Client: A glutamate stands out among mostly hydrophobic neighbours at this site on the HigA family addiction module antidote protein.

The target is: MRKLKPVTPGELLREEFLIPMGLTQYGLAKEIGVPAQRIGDIVGGKRAITADTDLRLCRFFGLSNGYWLRAQAAYDTEVAEEALAKTLAKIRPWAGVPTHAGSRA

The starting nanobody is: EVQLVESGGGLVQPGGSLRLSCAASGFSILYSAGIGWVRRAPGKGEELVAYINVLAETTDYADSVKGRFTISADISKNTAYLQMNSLRVEDTAVYYCAKGLYFRPNFYSHWGQGTLVTVSS

Co-folded model of the target and the binder:
Amino acid sequence: MRKLKPVTPGELLREEFLIPMGLTQYGLAKEIGVPAQRIGDIVGGKRAITADTDLRLCRFFGLSNGYWLRAQAAYDTEVAEEALAKTLAKIRPWAGVPTHAGSRA
Amino acid sequence: EVQLVESGGGLVQPGGSLRLSCAASGFSILYSAGIGWVRRAPGKGEELVAYINVLAETTDYADSVKGRFTISADISKNTAYLQMNSLRVEDTAVYYCAKGLYFRPNFYSHWGQGTLVTVSS
């Protein structure tokens, strides 16, 4: 079983959008009407995605609203899950486990 | 290094079922533009059969397979699946798993080596 490193929303933006499209951080910032430093901070992993930024990016890239917030939530959850593994093991689930032995994305 | 490895192909009778797997490494299927299943039948070109973008929560299917095939993903295993039901002779093809790009429709940056599905009496 291979573990993948958590991917920040900024890394997602850079690797799956900016680089393949040939779009600079500055160009993106101009298109969506934000200061270039906001995009730079997001790409650098220094700034989280807000609803404001999510909506602007989704409009520009033609994505369903909340796309970048979901990426942020996935990143934050993955990082926290590793950090809290022992703590979470001590919490008893309120409801029984599902009757299906499936994985959850 | 991005890699995609298909498995689950084989010989099956019409009306039967198969489940194909696409194990991905070197990237996360959650954070990718999507994973597609593309098939190539003898004497025919490539056909995008099914496509999933996990983070966008979207799937799409070729008309020829709607209602019979289902694409899904298991993020914990970094694996995409194609459940193929009610198989027909015309579904016979080599099936490839492929990693998509957001702004290059019908362009796939990486491909698996393919798994053969033969539907025959």

Consultant: All structures and outcomes here come from computation, not experiment. Numbering is sequential along each chain, and each step builds on the template, the best design so far.

Client: With serine in place of Ala33 in CDR1, is binding weaker or stronger?

Consultant: Stronger, the prediction says. Alanine only grazes the target's Glu16, whereas serine hydrogen-bonds to it through both backbone and side chain. A hydroxyl suits a carboxylate, which probably outweighs contacts lost elsewhere. Ser33 enters the template.

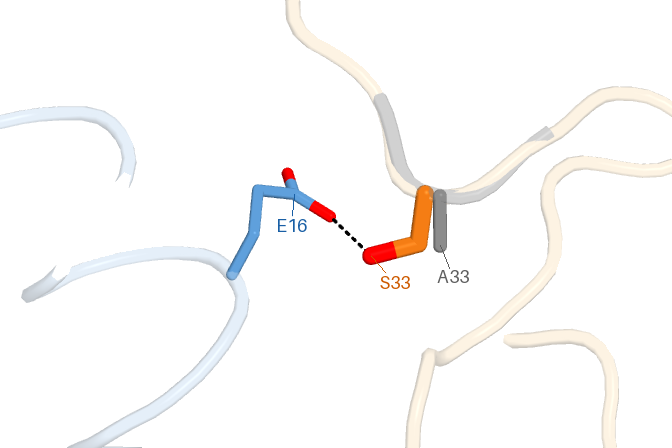
Serine (new, orange) in place of Ala33 (old, gray), beside target Glu16 (blue). The close-ups each come from a single predicted structure, whose polar contacts are dashed; the text counts only contacts that most of the models share.

Client: Say whether valine in place of Gly26 raises binding.

Consultant: It is predicted to, and Val26 is kept. Both residues merely brush the target's Leu4, so the contacts don't explain the gain.

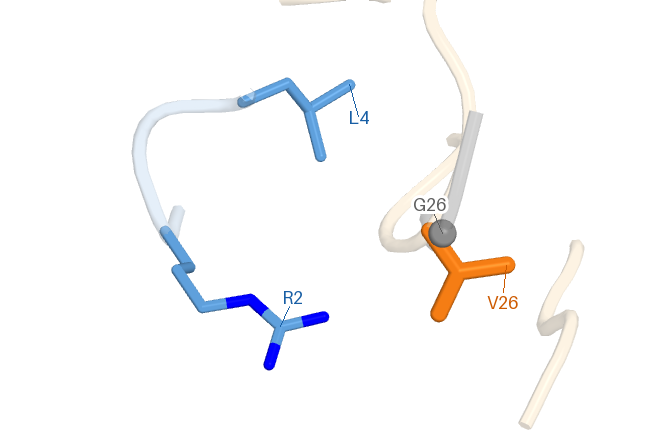
Valine in place of Gly26, near target Arg2 and Leu4.

Client: Given arginine in place of Ser33 and isoleucine in place of Leu55, would the binder hold on more firmly?

Consultant: No, far less firmly, as modelled. Arginine rests against the target's Glu16 without serine's hydrogen bond, and CDR3 loses packing on target Phe17 and Met21. Isoleucine keeps leucine's contacts, so arginine's bulk is the likelier cause, though neither substitution is isolated.

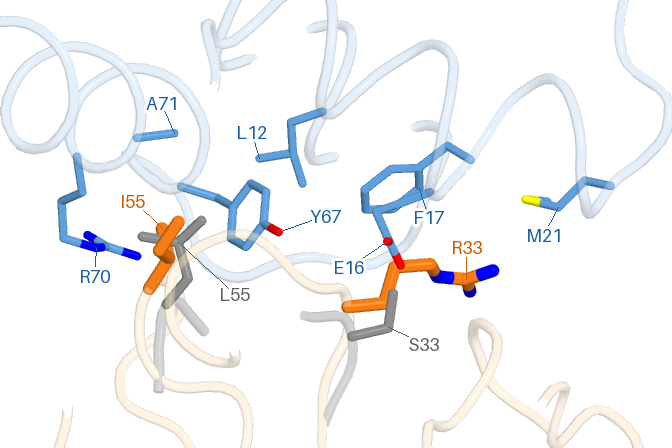
Ile55 and Arg33 substitutions, with target Glu16, Phe17, Tyr67 and Arg70.

Client: Would you expect alanine in place of Ser33 to destabilise the complex?

Consultant: Yes, it is predicted to. Alanine bonds to the target's Glu16 only through its backbone, which again suggests that the hydroxyl matters. Serine stays.

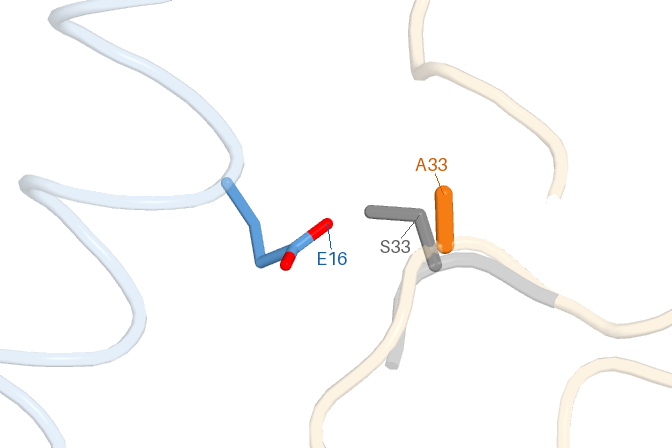
Alanine in place of Ser33, beside target Glu16.

Client: Does isoleucine in place of Val26 strengthen binding?

Consultant: No, computed binding stays about the same. The larger side chain skims the target's Arg2 as well as Leu4, but settles against neither. Valine stays.

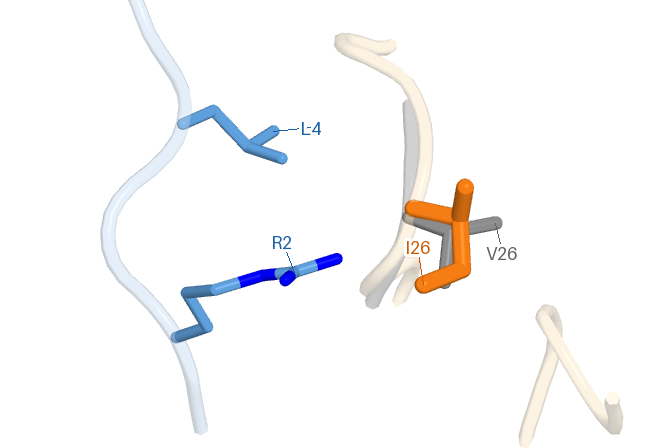
Isoleucine in place of Val26, near target Arg2 and Leu4.

Client: Take threonine in place of Ser32, serine in place of Ala56, arginine in place of Glu57 and phenylalanine in place of Leu101. Weaker or stronger?

Consultant: Weaker, by prediction. Glu57's salt bridge with the target's Arg70 gives way to two neighbouring positive charges, and position 56 loses its backbone hydrogen bond to target Ser64. These costs may outweigh Phe101's new packing on target Glu16 and Pro20.

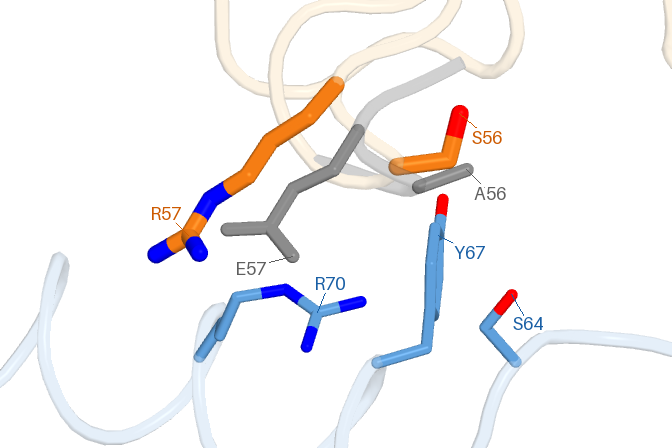
Ser56 and Arg57 substitutions, with target Ser64, Tyr67 and Arg70.

Client: Say whether glycine in place of Leu55, with aspartate in place of Ala56, raises binding.

Consultant: It doesn't; predicted binding falls sharply. In the template's CDR2, Leu55 lies against the target's Tyr67, Arg70 and Ala71, and Ala56 against that same tyrosine. The variant cannot be placed reliably, but removing hydrophobic cover and adding charge plausibly spoils this patch.

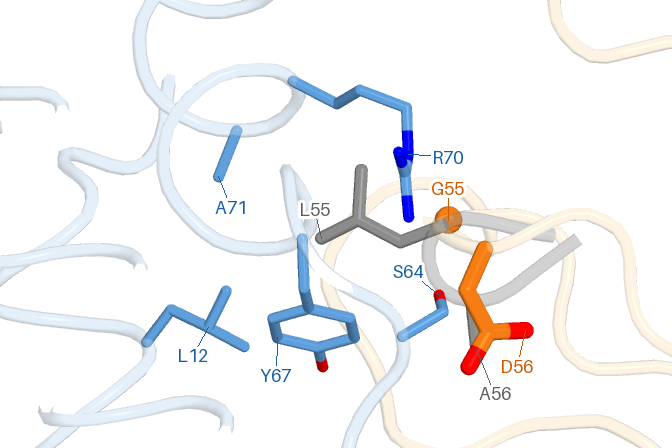
Gly55 and Asp56 substitutions laid onto the earlier pose, with target Ser64, Tyr67, Arg70 and Ala71.

Client: Would the grip be firmer with aspartate in place of Ser32, isoleucine in place of Leu55, glycine in place of Ala56 and tyrosine in place of Phe103?

Consultant: No, the expected grip is far looser, and no dependable arrangement emerges. Aspartate might repel the target's Glu16, and glycine removes the methyl that meets target Tyr67, but the four effects cannot be separated.

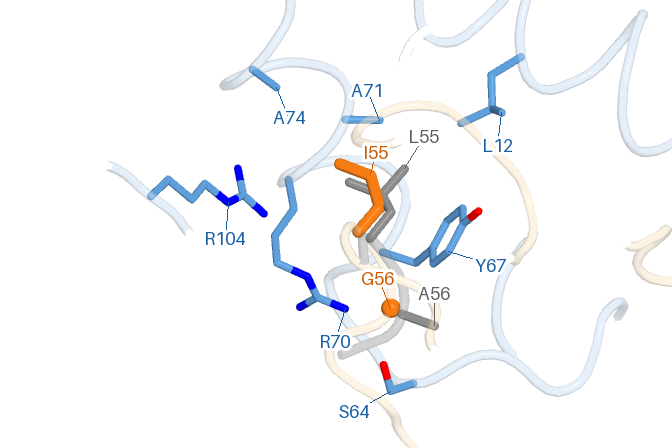
Ile55 and Gly56 substitutions, with target Ser64, Tyr67, Arg70 and Ala71.

Client: Would leucine in place of Phe27 destabilise the complex?

Consultant: No, modelled stability is about level. Either residue hardly reaches the target's Leu4, and the binder's Tyr31 loses its packing on target Ala74 at no evident cost. The template stands.

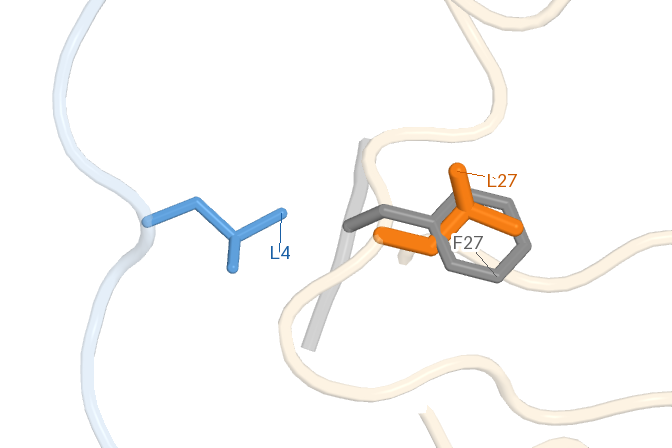
Leucine in place of Phe27, near target Leu4.

Client: Does glutamine in place of Val26, with tryptophan in place of Ser28, strengthen binding?

Consultant: No, predicted binding hardly moves, so neither is kept. Glutamine, like valine, only skims the target's Leu4. Tryptophan leans on that leucine and hydrogen-bonds to the backbone of target Lys5, yet the added contacts bring no net gain.

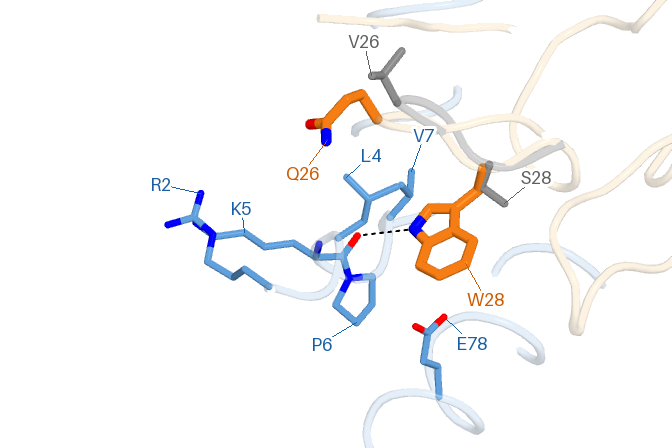
Trp28 and Gln26 substitutions, with target Arg2, Leu4 and Lys5.

Client: And leucine in place of Phe27, with tryptophan in place of Ser28: weaker or stronger?

Consultant: Weaker, as computed. Leucine now settles on the target's Leu4, and tryptophan on its Val7 and Glu16. However, the binder's Tyr31 loses contact with target Val7 and the Tyr75 backbone, so tryptophan may be competing for its space.

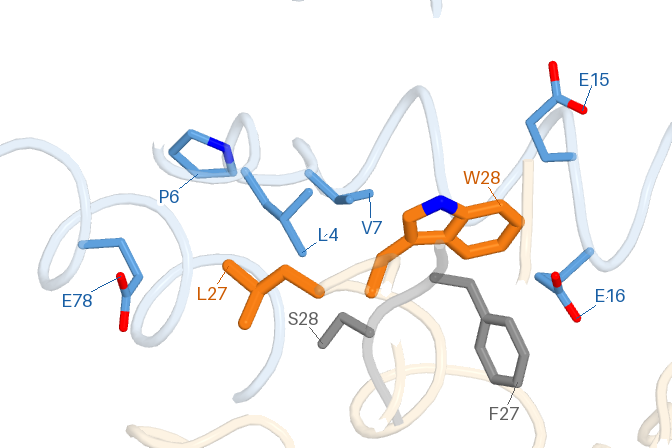
Trp28 and Leu27 substitutions, with target Leu4, Val7 and Glu16.

Client: Say whether binding rises with alanine in place of Ser33, proline in place of Val54, leucine in place of Glu57 and glycine in place of Phe103.

Consultant: It does in the prediction, and all four enter the template. Leu57 lies against the target's Arg70 without the salt bridge, and Pro54 makes no lasting contact. Position 33 loses its hydrogen bond to target Glu16.

Glycine vacates the target's Pro20 and Met21, and the binder's Tyr102 moves there from target Phe17 and Leu63. Meanwhile the binder's Tyr31 gains packing on target Pro6 and hydrogen bonds to Glu78 and the Ala74 backbone. This rearrangement may explain the gain, but no single substitution can claim it.

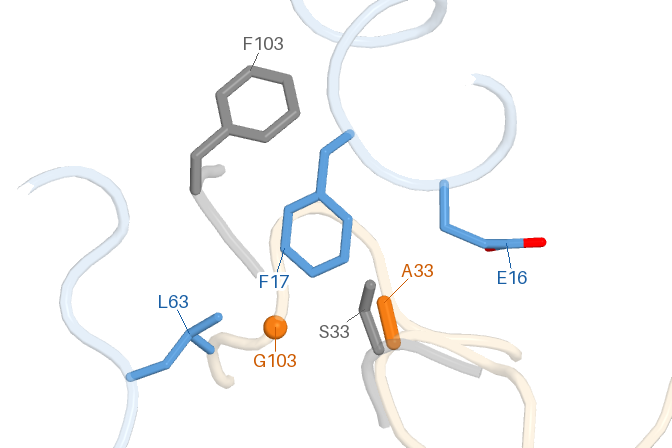
Gly103 and Ala33 substitutions, with the old binder laid onto the new pose, near target Glu16, Phe17 and Leu63.

Client: With phenylalanine in place of Tyr102, would the binder hold on more firmly?

Consultant: No, about as firmly as before, by prediction. Both rings cover the target's Pro20 and Met21, so the hydroxyl seems dispensable in this template. Tyrosine stays.

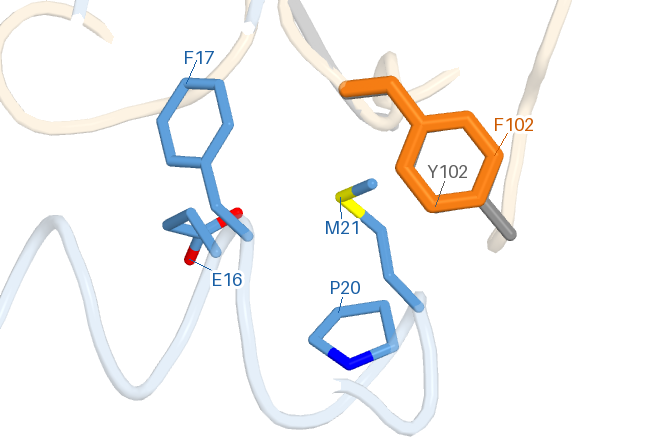
Phenylalanine in place of Tyr102, with target Glu16, Phe17, Pro20 and Met21.

Client: Would you expect serine in place of Ala33, with valine in place of Thr58, to destabilise the complex?

Consultant: No, it is expected to be stabilised, and both are kept. Serine regains its hydrogen bond to the target's Glu16. The binder's Tyr102 adds a backbone-to-backbone bond with that glutamate, and its Tyr31 meets target Tyr75. Position 58 has no steady contact either way, so serine is the likelier contributor, though valine may help indirectly.

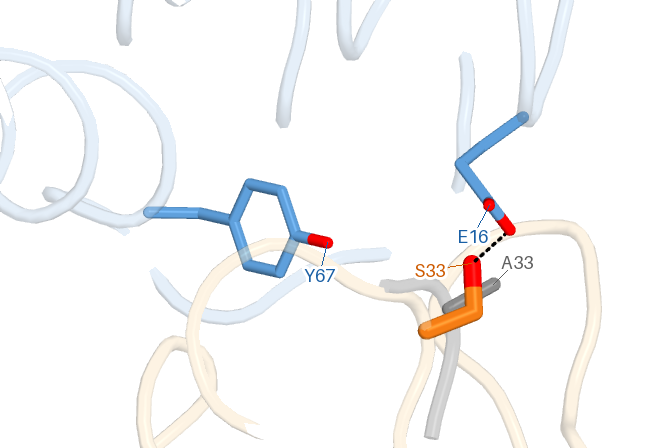
Serine in place of Ala33, with target Glu16 and Tyr67.

Client: Does binding strengthen with phenylalanine in place of Tyr31, aspartate in place of Asn53, isoleucine in place of Leu101 and glutamate in place of Tyr102?

Consultant: No, modelled binding gets much weaker. Lacking a hydroxyl, Phe31 makes none of tyrosine's hydrogen bonds to the target's Glu78 or its Ala74 and Tyr75 backbone. Glu102 leaves target Pro20 and Met21 and sets a charge against hydrophobic Phe17 and Leu63. Either could be costly, while positions 53 and 101 keep similar contacts.

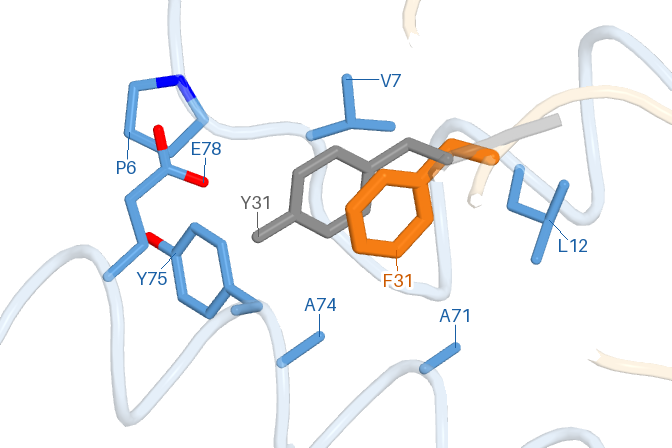
Phenylalanine in place of Tyr31, with target Val7, Ala74, Tyr75 and Glu78.

Client: Consider aspartate in place of both Ser32 and Ser33, phenylalanine in place of Tyr102 and leucine in place of the binder's Arg104. Weaker or stronger?

Consultant: Far weaker, as predicted, with no trustworthy bound structure. In the template, Ser33 hydrogen-bonds to the target's Glu16, and Arg104 to the backbone of target Phe61. Two aspartates near that glutamate would probably repel it, and leucine's side chain cannot donate a hydrogen bond.

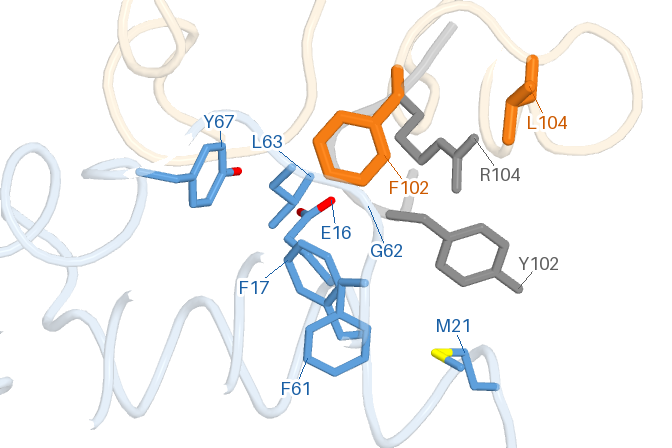
Phe102 and Leu104 substitutions laid onto the earlier pose, with target Phe17, Met21 and Phe61.

Client: Which design ranks best overall?

Consultant: The one carrying Val26, Ser33, Pro54, Leu57, Val58 and Gly103. It is predicted to bind far better than the start, with a confidently modelled interface.

Its sequence is: EVQLVESGGGLVQPGGSLRLSCAASVFSILYSSGIGWVRRAPGKGEELVAYINPLALVTDYADSVKGRFTISADISKNTAYLQMNSLRVEDTAVYYCAKGLYGRPNFYSHWGQGTLVTVSS

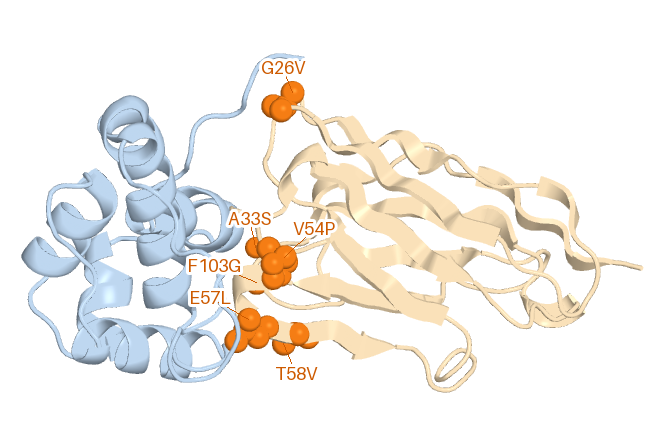
The final complex, target pale blue and binder pale orange, with side chains that differ from the start as orange spheres.

Client: So what does this target want from a binder?

Consultant: The predictions favor a small hydrogen-bond donor, Ser33, at the target's Glu16, alongside a salt bridge from the binder's Lys99. They favor tyrosine at 31, its ring among target Pro6, Val7, Ala74 and Tyr75 and its hydroxyl reaching Glu78.

In CDR2, nonpolar Leu55, Ala56 and Leu57 suit the target helix bearing Tyr67 and Arg70. In CDR3, an aromatic ring at 102 covers target Pro20 and Met21, while the binder's Arg104 bonds to the backbone of target Phe61. Valine is preferred to glycine at 26, for unclear reasons.

Judging from combined substitutions, the predictions disfavor acidic or bulky residues at 32 and 33, positive charge at 57, glycine at 55 or 56, charge at 56 or 102, and anything that disturbs Tyr31.